Reading a Minibinder Interface, Mutation by Mutation

Our starting design is a 65-residue minibinder with this sequence: SLTLEVPADASFDEIMRIGARFFRENGGSPQAEMVNRKVMRHFYPDDLEKHRQLEAMIARLKAEQ

Its target is a head decoration protein from Fusobacterium: MSNNVKFTNQEKQIFYGNYPLISEALVVKTAVKEGDVIGVDTSGNYGKYDEVTYTTPYAIAYEAGEVDKSCSCILTAYLMESFVLLPETADKKLKLKQELRKISLFLK

Structure prediction before any mutation:
């Protein structure tokens, strides 16, 4: 009687190239969805990026994350832009993409 | 993509051993890290201490690379 559970790291193509992929598990202080930008606050806490509290972009959520639980995140990669949940306002979207590029998160 | 099968009744110690072997067999890749995290999230979603131990194991194995 074999009751095995199967785990796979990728079910869809979210990377467009072979940039050195770095991932990290982060404990988040806000709920996040797959593809949310993760920001850090002035105390070093991680949460959903915004312009008020978690204002310094740090990573992209690889999976949905619940408050105070571990969430697998992408620190550096060539990522499909369609994976990332960016602001709808053109100016904010551009600004955030430029900040992400500074931390080696390259969206295409 | 990388795939790992784990017995549904695996103990924490077995999960760590299986995860460590899988990580080494796959060249210490970030993809293997991501799979290990999925395993821990499945078996122990709320146990931050076990997640911390997994991250410590990954860090230790990366230093061996």
């Amino acid at each position: 009687m074999s009751n095995n559970v199967k785990f796979t790291n990728q079910e869809k193509q979210i990377f467009y190239g072979n940039y050195p992929l770095i991932s990290e598990a982060l404990v988040v202080k806000t709920a996040v969805k797959e593809g949310d930008v993760i920001g850090v606050d002035t105390s070093g806490n991680y949460g959903k990026y915004d312009e008020v509290t978690y204002t310094t972009p740090y990573a992209i959520a690889y999976e949905a994350g619940e408050v105070d639980k571990s969430c697998s995140c992408i620190l550096t990669a060539y990522l499909m832009e369609s994976f990332v949940l960016l602001p709808e306002t053109a100016d904010k979207k551009l600004k955030l993409k430029q900040e992400l590029r500074k931390i080696s998160l390259f969206l295409k | 993509s990388l795939t790992l099968e784990v017995p549904a009744d695996a103990s924490f110690d077995e999960i760590m051993r299986i995860g460590a072997r899988f990580f080494r067999e796959n060249g210490g890749s970030p993809q293997a890290e991501m799979v290990n995290r999925k395993v821990m999230r499945h078996f122990y979603p709320d146990d931050l201490e076990k997640h911390r131990q997994l991250e410590a194991m990954i860090a230790r194995l990366k230093a061996e690379q």

The binder's first strand pairs with a target strand, with binder L2, L4 and V6 making backbone hydrogen bonds to target N9, F7 and V5. The binder's second helix lies across target F7, N9, L21 and Y62, and its third helix reaches target A25, K69 and S70.

Every structure and outcome here reflects a computed prediction of the interface, not a laboratory measurement. Each trial mutates the best binder so far, called the parent, and is compared with it.

Q: What happens with P30F and R37F, both in the binder's second helix?

A: The pair is predicted to be beneficial and becomes the parent. Binder P30 touches only target L21, whereas F30 also reaches F15, S23 and Y62. Binder F37 stays against target A25 but gives up arginine's hydrogen bond to S23. Covering a hydrophobic patch with an aromatic ring plausibly helps, though neither mutation can take the credit alone.

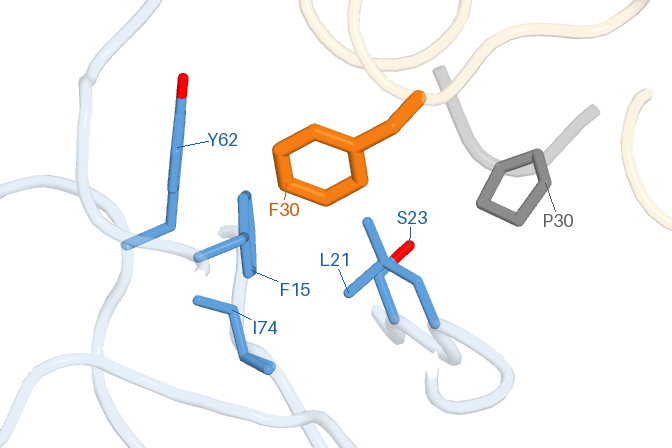
P30F near target F15, L21 and Y62, with the old side chain gray, the new one orange and target residues blue. The close-ups each come from a single predicted structure, whose polar contacts are dashed; the text counts only contacts that most of the models share.

Q: How does M34R, in the same helix, fare?

A: Computed binding goes down sharply. Methionine rests against target N9, Y62 and S72. Arginine keeps only N9 of these and forms a salt bridge with target E63, while binder K38 loses its own bridge to E63. The new charge seems to compete with a neighbor while sacrificing packing.

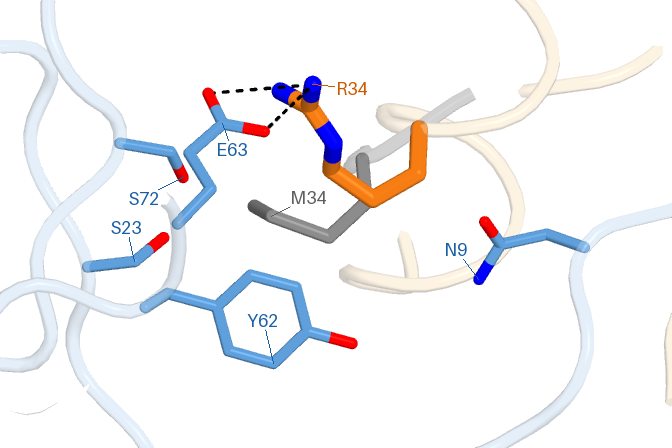
M34R among target N9, Y62, E63 and S72.

Q: What about V35I, one position along?

A: It is predicted to be neutral, and the parent stays. The extra methyl group reaches target T8 as well as N9, while binder M34 loses contact with N9. There appears to be room for it, but no net reward.

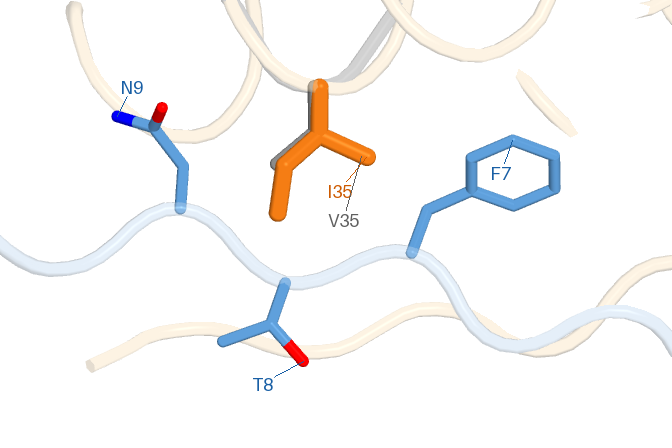
V35I beside target F7, T8 and N9.

Q: And if V35I comes together with F30R?

A: The design ranks far worse, and the prediction cannot place it reliably on the target. Since V35I alone is neutral, F30R is the likely cause. It puts a charge where a ring lay against target F15, L21 and Y62.

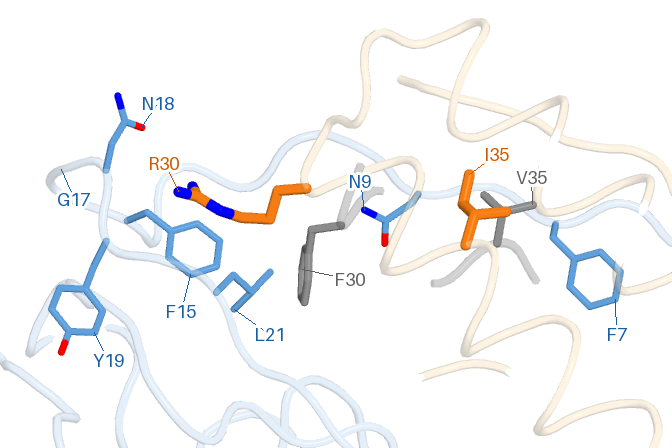
F30R and V35I with target F7, N9, F15 and L21.

Q: Turning to the binder's strand, what do L4P and E5K do?

A: Together they are predicted to be deleterious. Proline has no backbone amide hydrogen, and binder P4 touches target F7 without leucine's backbone hydrogen bonding. Binder K5 touches target N4 but loses glutamate's hydrogen bond to it. Either loss could loosen the paired strands.

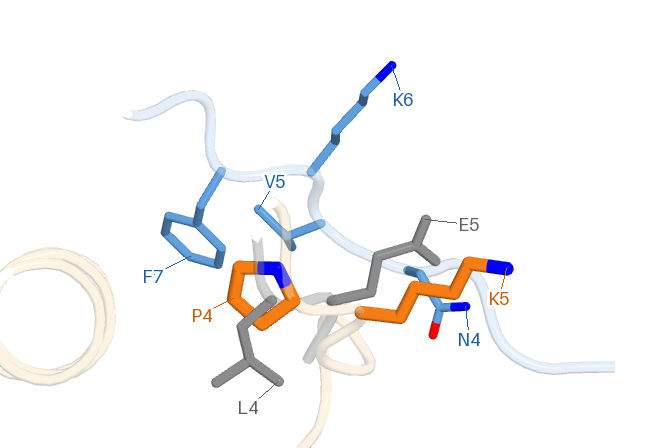
L4P and E5K opposite target N4, V5, K6 and F7.

Q: Suppose F30I is combined with E55W in the third helix. What follows?

A: Computed binding goes down. Isoleucine keeps target L21 and Y62 but no longer reaches F15 or S23. Tryptophan lies against target E24 and A25, without glutamate's hydrogen bond to the A25 backbone. Both losses may matter, and this trial cannot separate them.

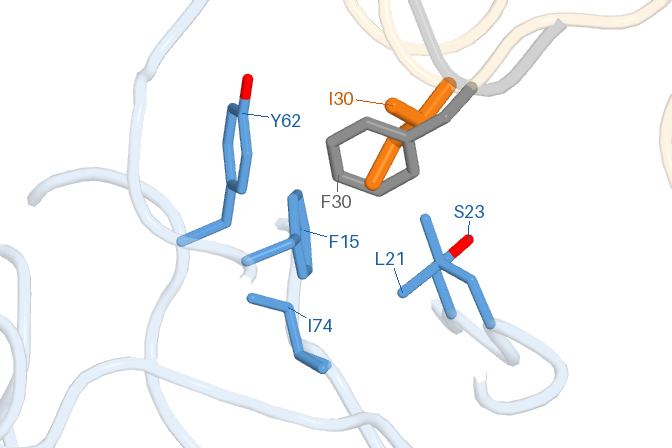
F30I near target F15, L21, S23 and Y62.

Q: What comes of T3V in the strand with E33S in the second helix?

A: The design ranks about the same and is not kept. Valine still touches target K6 but cannot make threonine's hydrogen bond to T8, and the short serine loses glutamate's bond to target S23. These bonds may be dispensable, or offset by new contacts such as binder V35 against target F7 and T8.

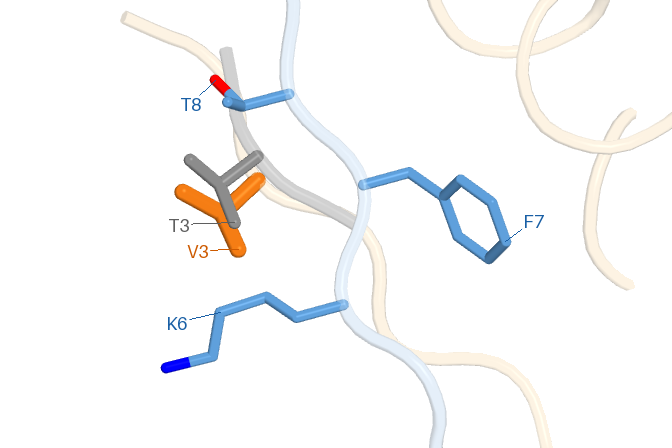
T3V beside target K6, F7 and T8.

Q: How does the design respond to H51L in the third helix?

A: It ranks far worse, with no dependable binding arrangement predicted. In the parent, histidine sits against target S70. A polar ring may suit that hydroxyl-bearing neighbor better than leucine does, but this contact hardly explains so large a drop.

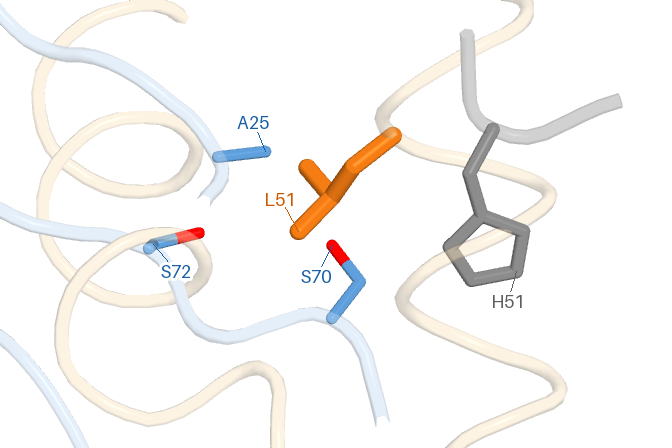
H51L laid onto the parent's pose, near target A25, S70 and S72.

Q: Back in the second helix, what does R41L do?

A: It is predicted to be strongly deleterious. Arginine forms a salt bridge with target E63 and a hydrogen bond with S72. Leucine can make neither and finds no lasting partner, and the binder sits differently on the target.

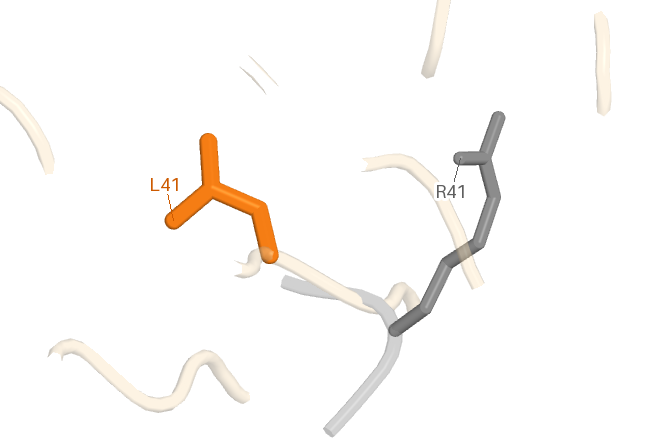
R41L with the old binder laid onto the new pose and no target residue near enough to draw.

Q: What about R41Q at the same position?

A: Computed binding goes up sharply, and this becomes the parent, carrying F30, F37 and Q41. Glutamine gives up the bridge to target E63 but keeps the hydrogen bond to S72. Binder F37 now spreads onto target S23, E24 and S72, although binder F30 and E33 let go of S23. Set beside leucine, this suggests that position 41 needs hydrogen bonding more than charge, and that a smaller polar residue lets F37 settle in.

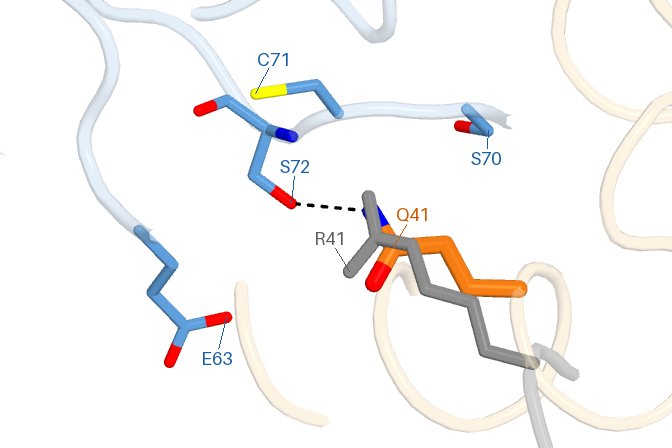
R41Q near target E63, S70, C71 and S72.

Q: How does R52Y, in the third helix, compare with this parent?

A: It ranks far worse. Arginine lies along target E24, forms a salt bridge with it and hydrogen-bonds to the A25 backbone. Tyrosine holds no consistent contact, so this acidic spot seems to favor a long, positive side chain.

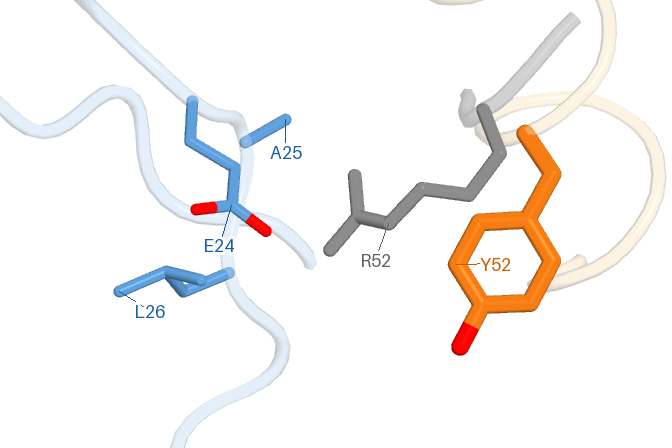
R52Y beside target E24, A25 and L26.

Q: What happens with K38Q in the second helix and P45H in the following loop?

A: The pair is predicted to be strongly deleterious. Lysine rests on target T8 and N9 and bridges to E63, whereas glutamine only grazes them. Histidine loses proline's backbone hydrogen bond with target S70 and most of its contact with K69. Either mutation could account for the fall.

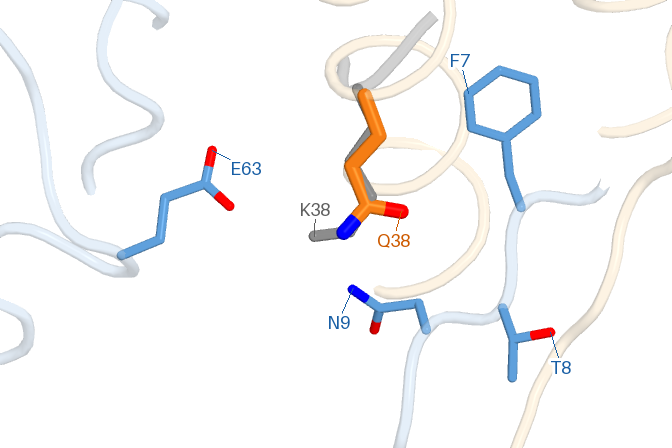
K38Q among target F7, T8, N9 and E63.

Q: What does the charge reversal E55K do in the third helix?

A: Computed binding goes down steeply. Binder E55 sits close to the like-charged target E24, and lysine turns that into a salt bridge. However, the hydrogen bond to the target A25 backbone disappears, and binder R52 loses its hold on E24. The lysine apparently displaces a more useful partner.

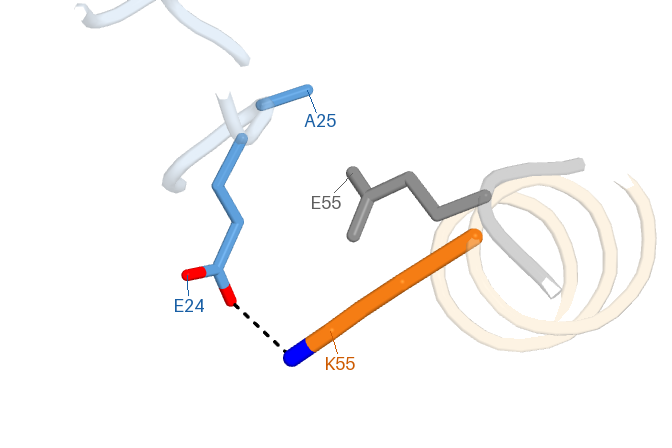
E55K beside target E24 and A25.

Q: What about S1M and K62I, at opposite ends of the binder?

A: The design ranks worse. Methionine keeps serine's contact with target Q10 and adds T8, while isoleucine loses lysine's faint touch on target L21. Elsewhere, binder E5 loses its salt bridge to target K6. These small shifts offer no clear explanation.

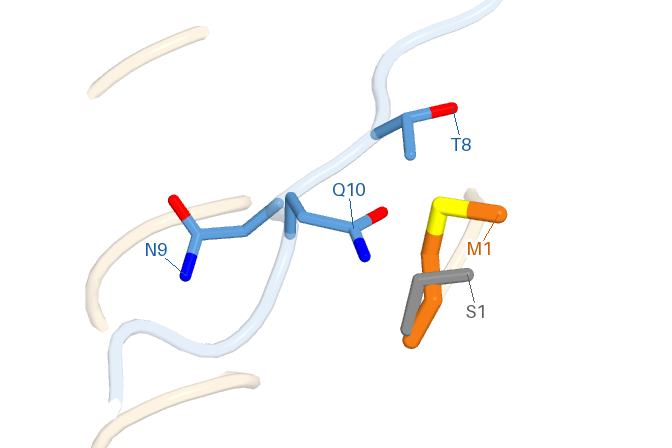
S1M near target T8, N9 and Q10.

Q: How do T3I in the strand and R52Q in the third helix fare together?

A: They are predicted to be strongly deleterious. Isoleucine loses threonine's hydrogen bond to target T8, and glutamine keeps none of arginine's contacts with target E24 and A25. The result echoes R52Y, but binder L2 also loses its backbone pairing with target N9, so the strand may share the cost.

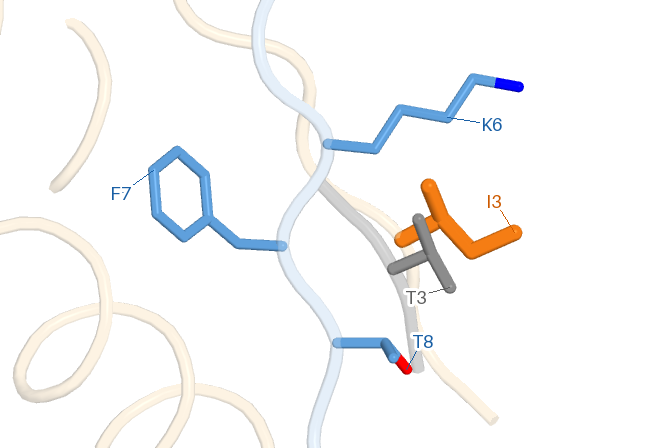
T3I opposite target K6, F7 and T8.

Q: What follows from E5I in the strand and F30W in the second helix?

A: Computed binding goes down. Tryptophan retains target F15, L21 and Y62 and adds a hydrogen bond to S23. Isoleucine gives up glutamate's hydrogen bond to target N4 and salt bridge to K6. The contacts point toward E5I, though a cost from the larger ring cannot be excluded.

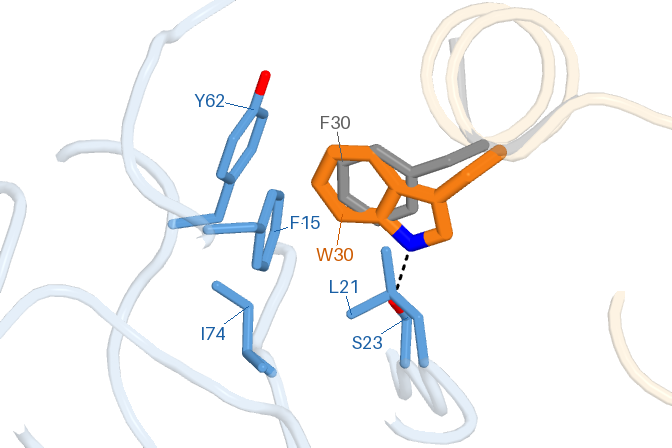
F30W among target F15, L21, S23 and Y62.

Q: And when E5I is paired with K38N?

A: The design ranks far worse, and its position on the target becomes uncertain. The mutations remove the charges that pair with target K6 and E63 in the parent. That is a plausible cause, but there are no trustworthy new contacts to inspect.

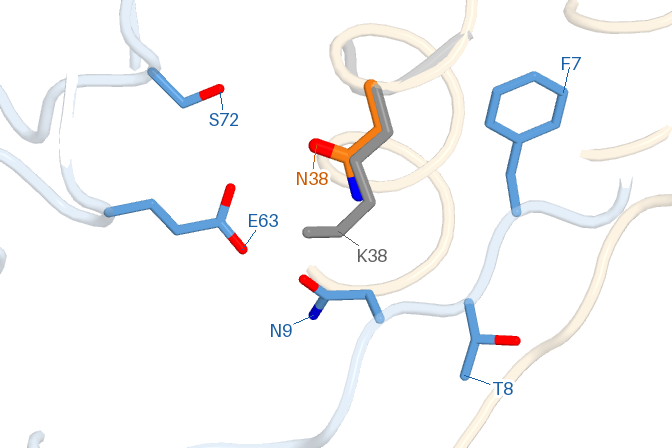
K38N laid onto the parent's pose, near target T8, N9 and E63.

Q: What do S1T and E5D do at the start of the chain?

A: The pair is predicted to be deleterious. Threonine touches target Q10 as serine does. Aspartate preserves the salt bridge to target K6 but loses the hydrogen bond to N4, perhaps because it is one carbon shorter. Reach may matter as well as charge, although E5D is not tested alone.

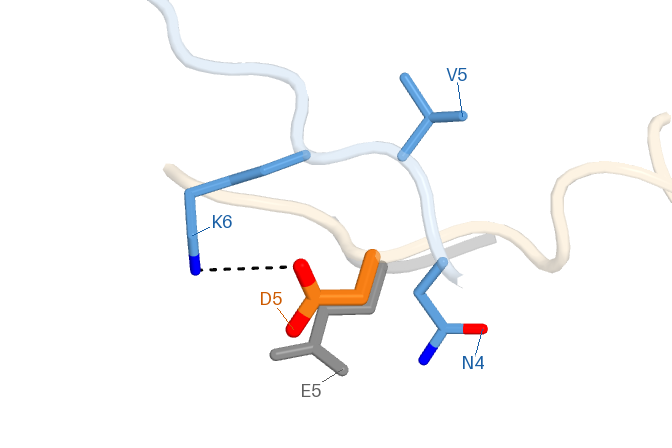
E5D opposite target N4, V5 and K6.

Q: What does K38Q do by itself?

A: Computed binding goes down sharply, so this mutation is costly even without P45H. Glutamine hydrogen-bonds to the backbone of target T8 but loses lysine's packing against T8 and N9 and its bridge to E63. Lysine probably suits this site because it offers both a long nonpolar stem and a charged tip.

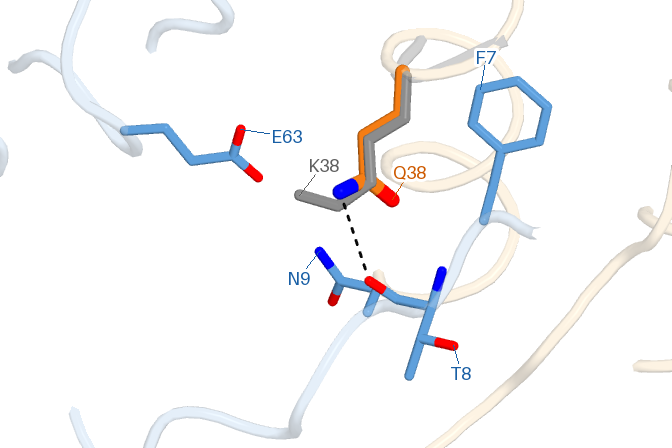
K38Q with target F7, T8, N9 and E63.

The best design overall carries P30F, R37F and R41Q. It ranks far better than the start, and its interface is predicted with confidence. Its sequence is: SLTLEVPADASFDEIMRIGARFFRENGGSFQAEMVNFKVMQHFYPDDLEKHRQLEAMIARLKAEQ

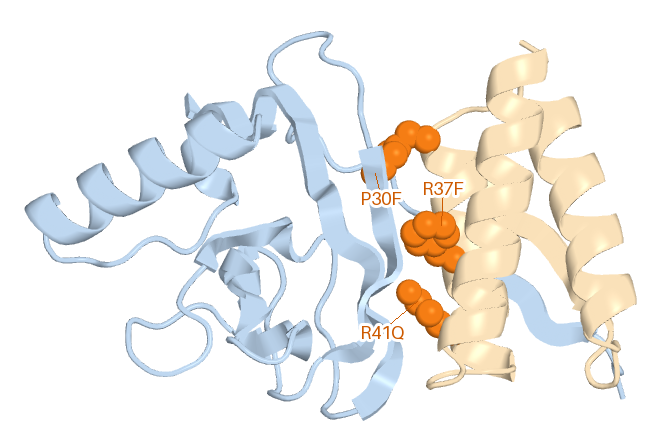
The whole final complex, with the target pale blue, the binder pale orange and the side chains from P30F, R37F and R41Q as orange spheres.

What, then, does this target want from a binder? The predictions favor a strand whose backbone pairs with target V5, F7 and N9, supported by helices that combine packing with well-placed polar groups. In the second helix, they favor phenylalanine at binder position 30, over target F15, L21 and Y62, together with phenylalanine at 37, over target S23, E24, A25 and S72. They also favor methionine at binder position 34 against target Y62, lysine at 38 for target E63, and glutamine at 41 for target S72.

In the third helix, the preferred set is binder H51 against target S70, with binder R52 and E55 at target E24 and A25. Glutamate at binder position 5 also looks useful, though that evidence comes only from paired mutations. Binder positions 3, 33 and 35 tolerate some modest changes.

The predictions argue against arginine at binder positions 30 and 34, leucine at the polar positions 41 and 51, and probably proline within the strand. They also caution against adding a positive charge beside a target glutamate that already has a partner, since the new salt bridge can come at the expense of an existing one.